Student: The target is a flagellar protein from Oceanobacillus.

Target sequence: MREIVRNCRLCQESMDNSPFMLCQTCLKESEQVWNFIKKNPFVSIKDISVATEVSFEKVERMINFGKERQQRVVNRE

Starting nanobody: QVQLQESGGGLVQPGGSLRLSCAASGRISDIINMSWFRQAPGKEREFVAVAEEDGGSTFYADSVQGRFTVSRDDAKNTVYLQMNSLKPEDTAVYYCAIEVVLPGGSVEQYWGQGTQVTVSA

Backbone model:
Amino acid sequence: MREIVRNCRLCQESMDNSPFMLCQTCLKESEQVWNFIKKNPFVSIKDISVATEVSFEKVERMINFGKERQQRVVNRE
Amino acid sequence: QVQLQESGGGLVQPGGSLRLSCAASGRISDIINMSWFRQAPGKEREFVAVAEEDGGSTFYADSVQGRFTVSRDDAKNTVYLQMNSLKPEDTAVYYCAIEVVLPGGSVEQYWGQGTQVTVSA
């Protein structure tokens, strides 16, 4: 079929007909991780991984992904 | 808090052209992907085009390749779809979709409300 097929940048699972870089599972996990960080600043990746039950590697990728994108913002005001 | 505003739809004769716009507003740290989908009556929503992040690639559904052009203006947080050589088969509600990084680092995905494109006499 001529539908878009993308691989999620966090888990590498295929996503049919999605314009996004993250699948819905990884998107939901990302929300859990970032909500935990908001409530618990200065925690380690290991602490985040244990608390959210998201793998260490995936948490690391989520944080690096968000950090990289924030640094690319030219003008937010 | 992010809102999408679509515009540019309408009625056009076969062979005609339209240009769709979709502007994102709200506090956004980065826009990752900007894309267009469409849904014809009685059919499932289908991919049309995507403009990947700065300096990235564009991709098109086979049915629109060579006729449609997606572009983005990151200064205005806006994606465009230039539609040329329109056919009755292009009749659908067109939706923009974006994936963004918000202040704080979270990733969120937003869909527009849709704009009608009708290609017929």

Tutor: The structures and binding changes all come from a model's predictions, not from measurements.

Student: Numbering each chain sequentially, what do serine 29 to aspartate and isoleucine 32 to leucine do in the binder's CDR1?

Tutor: Predicted binding is essentially unchanged. Leu32 covers the target's Met21 and Phe65 as isoleucine does. Asp29 gives up serine's contact with target Gln70, and binder Asp30 loses its salt bridge to Arg72. The starting design remains the current lead.

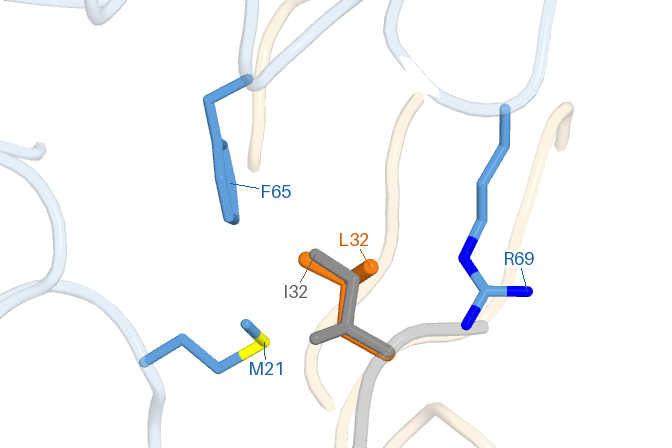
Isoleucine 32 to leucine near Met21, Phe65 and Arg69, with the old side chain gray, the new one orange and target residues blue. The close-ups each come from a single predicted structure, whose polar contacts are dashed; the discussion ignores those that don't recur across predictions.

Student: And glutamine 109 to histidine, in CDR3?

Tutor: That swap is predicted to weaken binding. Glutamine lies against the target's Phe20 and Leu27 and hydrogen-bonds to Gln24 and the Leu22 backbone. The mutant cannot be placed reliably, so what histidine does here is unclear.

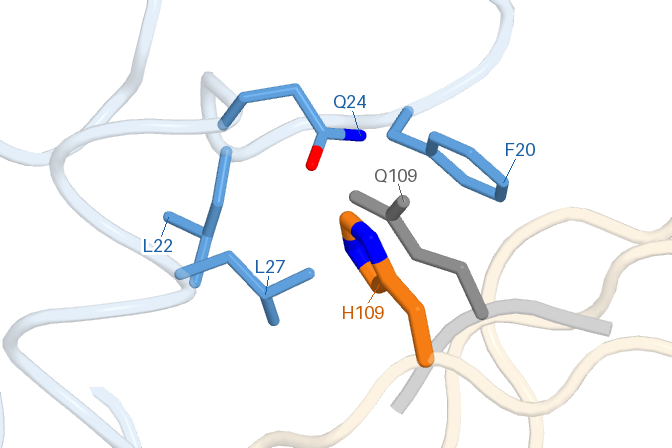
Glutamine 109 to histidine, with target Phe20, Leu22, Gln24 and Leu27.

Student: What about proline 103 to leucine?

Tutor: Predicted binding stays about level. Either side chain only grazes target Gln70, suggesting that this CDR3 position contributes little.

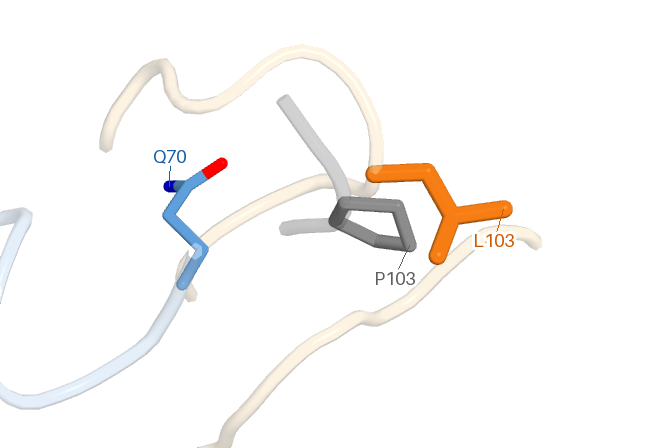
Proline 103 to leucine beside target Gln70.

Student: Valine 107 to lysine, in the same loop?

Tutor: Predicted binding is sharply reduced. Valine rests on the target's Leu22 and Phe65, and burying a charge there is probably costly, though the mutant gives no trustworthy structure to check.

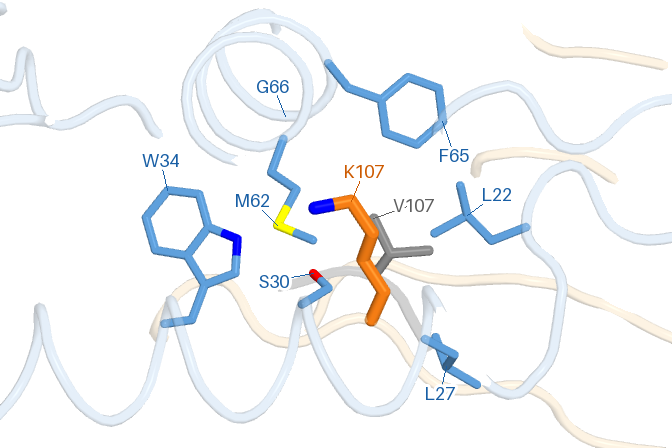
Valine 107 to lysine, with target residues including Leu22, Trp34 and Phe65.

Student: Suppose isoleucine 32 to leucine comes with serine 106 to proline.

Tutor: The pair is predicted to strengthen binding, and becomes the current lead. Leu32 keeps the target's Met21 and Phe65 and also reaches Arg69. Pro106 lies against target Trp34, as serine does, and may stiffen CDR3. Binder Asp62 also gains a salt bridge to Arg2. Neither swap appears alone, so the credit cannot be divided.

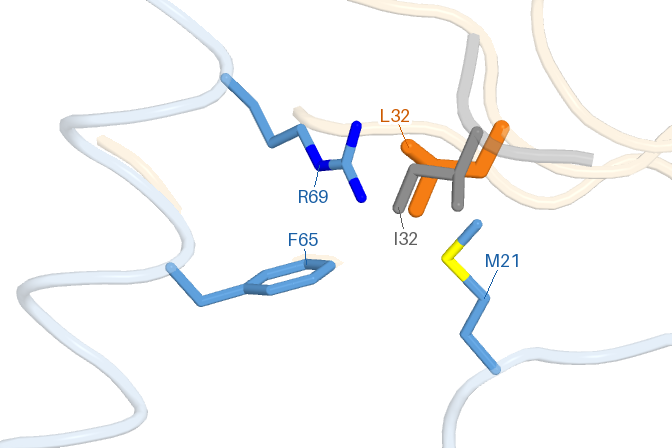
Isoleucine 32 to leucine, with target Met21, Phe65 and Arg69.

Student: How do glutamate 53 to proline and glycine 105 to alanine fare?

Tutor: Together they reduce predicted binding. Proline in CDR2 keeps the contact with target Met21 but cannot replace glutamate's salt bridge to Arg69. Ala105 settles against the target's Trp34 and Gln70, while binder Pro106 loses Trp34. Either swap could be responsible.

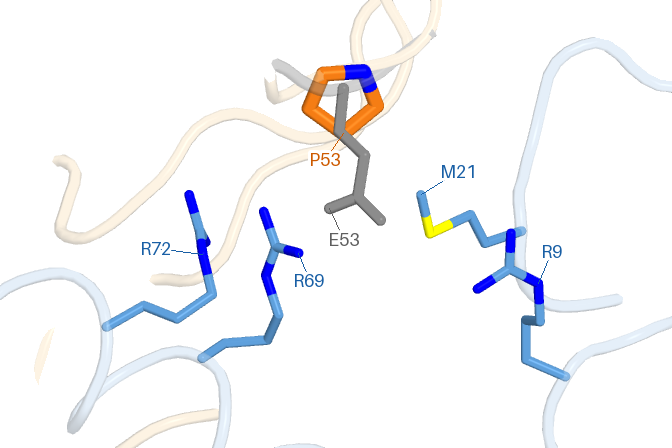
Glutamate 53 to proline near target Met21, Arg69 and Arg72.

Student: What happens with serine 29 to phenylalanine?

Tutor: It is predicted to weaken binding. The ring engages the target's Gln70 and Val73, which serine only brushes, but binder Asp30 loses Arg69, Asp62 loses its salt bridge, and Gln109 its hydrogen bond to Leu22. The added bulk may shift the whole nanobody.

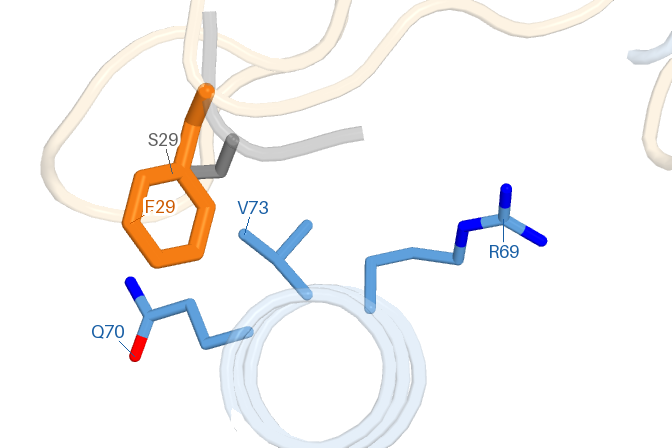
Serine 29 to phenylalanine, with target Arg69, Gln70 and Val73.

Student: And serine 35 to lysine?

Tutor: Predicted binding drops steeply. This small residue at the end of CDR1 sits against target Pro19. A long, charged chain probably has no room, though the mutant's placement is too uncertain to show it.

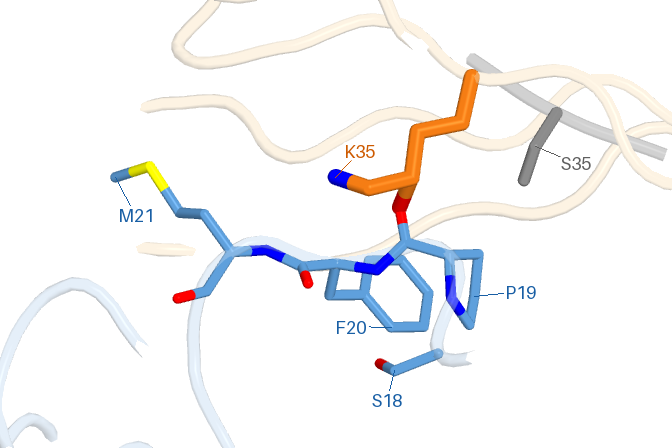
Serine 35 to lysine beside target Pro19, Phe20 and Met21.

Student: Proline 106 to arginine?

Tutor: Predicted binding hardly moves, so proline stays. Arginine keeps the target's Trp34, adds contact with Glu31 and hydrogen-bonds to Asn35, while binder Asp62 loses its salt bridge. Proline's rigidity seems not to be essential.

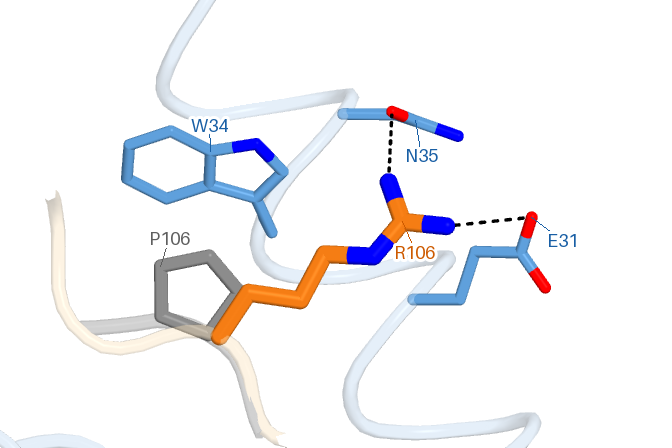
Proline 106 to arginine, with target Glu31, Trp34 and Asn35.

Student: What of serine 35 to arginine with glycine 105 to glutamate?

Tutor: Predicted binding is greatly reduced, and no dependable arrangement emerges. Arginine may crowd target Pro19, as suspected for lysine, but a charge replacing Gly105, near target Trp34, could also contribute.

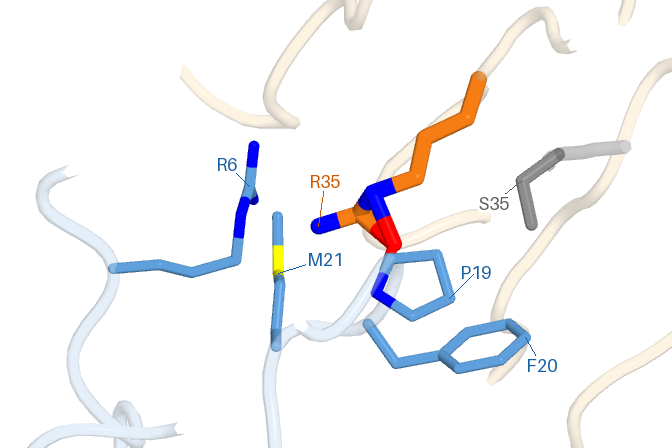
Serine 35 to arginine near target Arg6, Pro19, Phe20 and Met21.

Student: How about aspartate 30 to tryptophan, in CDR1?

Tutor: Predicted binding is improved, making this the current lead. Aspartate touches the target's Arg69 and Val73 but forms no salt bridge in the previous lead. Tryptophan extends along that helix to Arg72 and Arg76 too. A broad aromatic face suits arginines, through their flat charged tips and greasy stems.

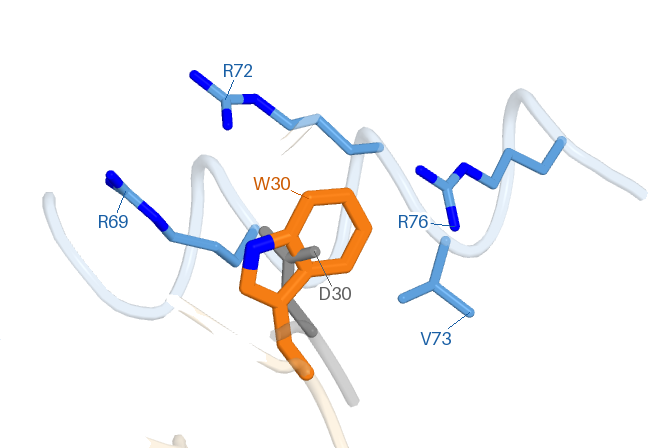
Aspartate 30 to tryptophan, with target Arg69, Arg72, Val73 and Arg76.

Student: What if glutamate 108 to lysine accompanies glutamine 109 to histidine?

Tutor: This mutant is predicted to strengthen binding, and both swaps join the current lead. Glu108 only skims target Leu27, whereas lysine forms a salt bridge with target Glu31. His109 keeps Phe20, Leu27 and the Gln24 hydrogen bond, but loses the bond to Leu22. Since histidine alone lowers predicted binding in the starting design, lysine plausibly drives the gain, although the background differs too.

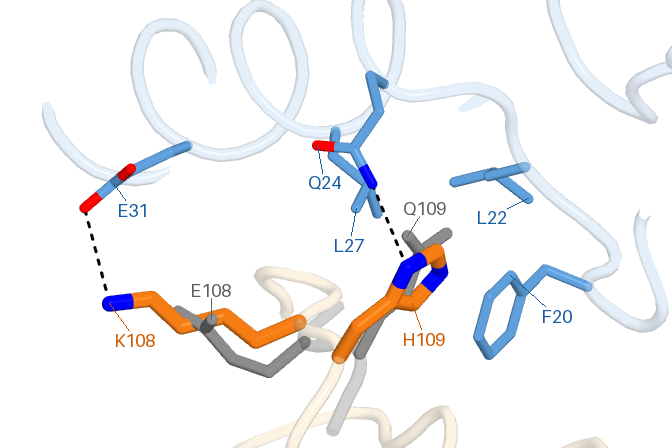
Glutamate 108 to lysine and glutamine 109 to histidine, with target Phe20, Gln24, Leu27 and Glu31.

Student: And tryptophan 30 to phenylalanine?

Tutor: Predicted binding falls. The smaller ring holds the target's Arg69 and Val73 but misses Arg72 and Arg76, so reach appears to matter as well as aromatic character.

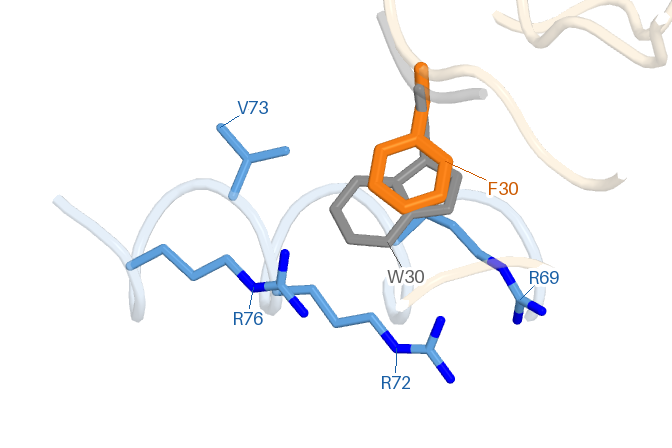
Tryptophan 30 to phenylalanine beside target Arg69, Arg72, Val73 and Arg76.

Student: Glutamate 99 to tryptophan, in CDR3?

Tutor: That is predicted to weaken binding severely. Glutamate nestles against the target's Phe20 and Met21 and hydrogen-bonds to the backbone of Met21 and Leu22. Tryptophan cannot accept such bonds and is probably too bulky, though its position remains unresolved.

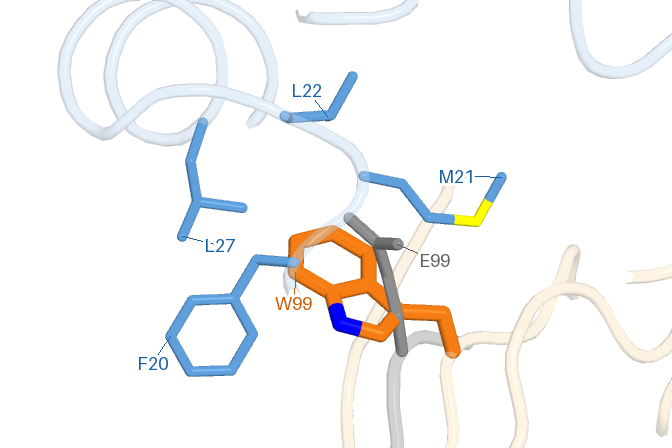
Glutamate 99 to tryptophan, with target Phe20, Met21, Leu22 and Leu27.

Student: What does histidine 109 to asparagine do?

Tutor: It reduces predicted binding. Asparagine retains target Phe20 but loses Leu27 and the Gln24 hydrogen bond. It seems too short to span what histidine and glutamine both reach.

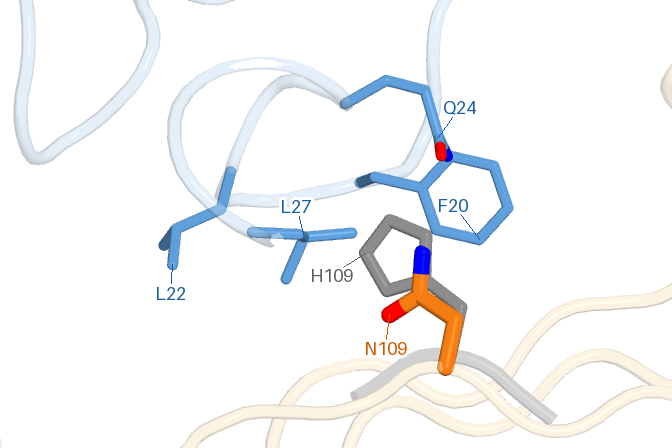
Histidine 109 to asparagine near target Phe20, Gln24 and Leu27.

Student: And glycine 104 to lysine with glycine 105 to methionine?

Tutor: The combination is predicted to weaken binding. Lys104 stays at the fringe of target Trp34, while Met105 keeps its backbone hydrogen bond there and leans on Trp34 and Gly66. However, binder Pro106 loses Trp34 and Asp54 loses its salt bridge to Arg72. The loop may need glycine's flexibility, but the swaps cannot be separated.

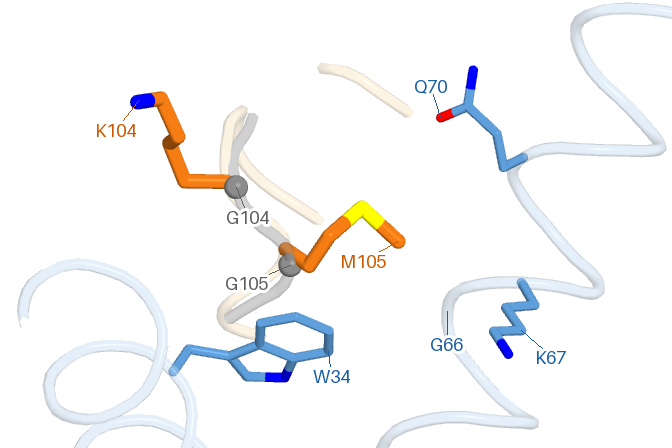
Glycine 104 to lysine and glycine 105 to methionine, with target Trp34, Gly66 and Gln70.

Student: Valine 107 to serine?

Tutor: Predicted binding is about the same, so valine stays. Serine keeps the backbone hydrogen bond to target Ser30 but loses Leu22 and Leu27. Binder Lys108 loses its salt bridge, while His109 gains a bond to Leu22. Such shifts may cancel out, or valine may simply contribute little.

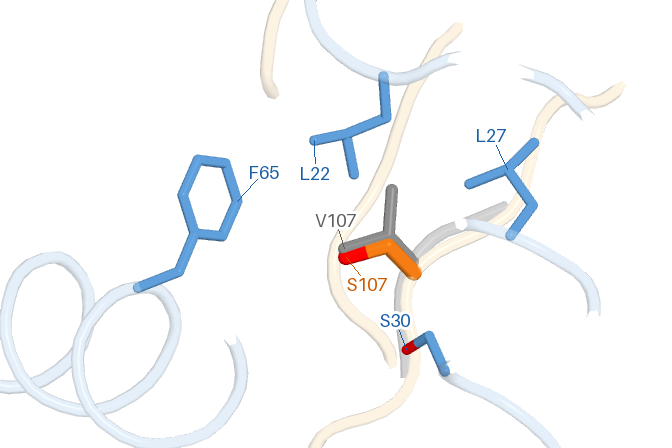
Valine 107 to serine, with target Leu22, Leu27, Ser30 and Phe65.

Student: And valine 107 to phenylalanine?

Tutor: Predicted binding is improved, and this becomes the current lead. The backbone bond to target Ser30 persists, and the ring fits among Leu10, Leu22, Ser30, Trp34, Met62 and Phe65. That suggests a mostly hydrophobic pocket that valine underfills, which tolerates a small neutral residue but not lysine's charge.

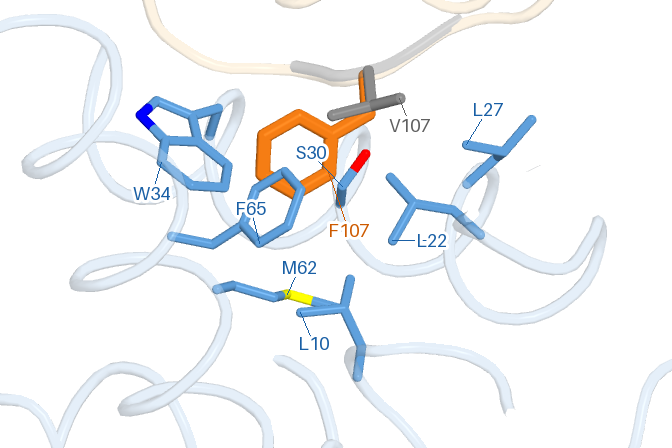
Valine 107 to phenylalanine among target Leu10, Leu22, Trp34, Met62 and Phe65.

Student: Which design comes out best overall?

Tutor: That last mutant, with a confidently modelled interface and far stronger predicted binding than the start. It carries Trp30, Leu32, Pro106, Phe107, Lys108 and His109.

Final sequence: QVQLQESGGGLVQPGGSLRLSCAASGRISWILNMSWFRQAPGKEREFVAVAEEDGGSTFYADSVQGRFTVSRDDAKNTVYLQMNSLKPEDTAVYYCAIEVVLPGGPFKHYWGQGTQVTVSA

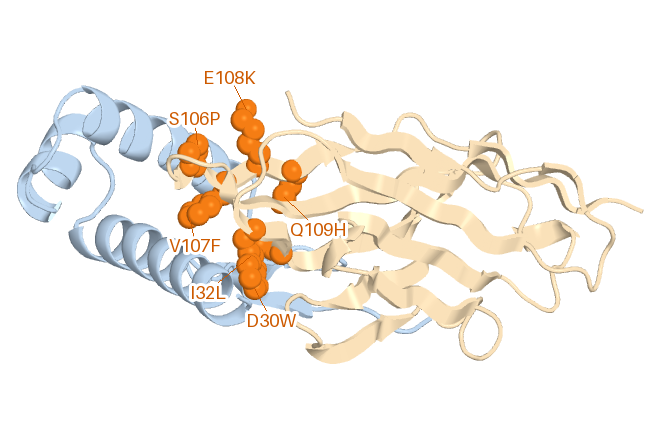
The final complex, with the target pale blue, the binder pale orange and side chains that differ from the start as orange spheres.

Student: So what does this target want from a binder?

Tutor: The predictions favor large aromatics at two binder positions: tryptophan at 30, along the target's Arg69 to Arg76 stretch, and phenylalanine at 107, in the pocket by Leu22, Trp34 and Phe65. Around the target's Pro19 to Leu22 loop, they favor a small residue at 35, glutamate at 99 to bond with the backbone, and an aliphatic side chain at 32. Position 109 appears to need a polar residue long enough to reach Gln24 and Leu27.

Complementary charges complete the modelled interface: binder Lys108 faces Glu31, while Glu52, Glu53 and Asp54 meet target arginines. Positions 103 and 106 look more tolerant.

The predictions argue against long positive residues at 35, lysine at 107, tryptophan at 99, phenylalanine at 29, and shorter side chains at 30 or 109. They also lean toward keeping Glu53 and the glycines at 104 and 105, although those are only changed in paired swaps.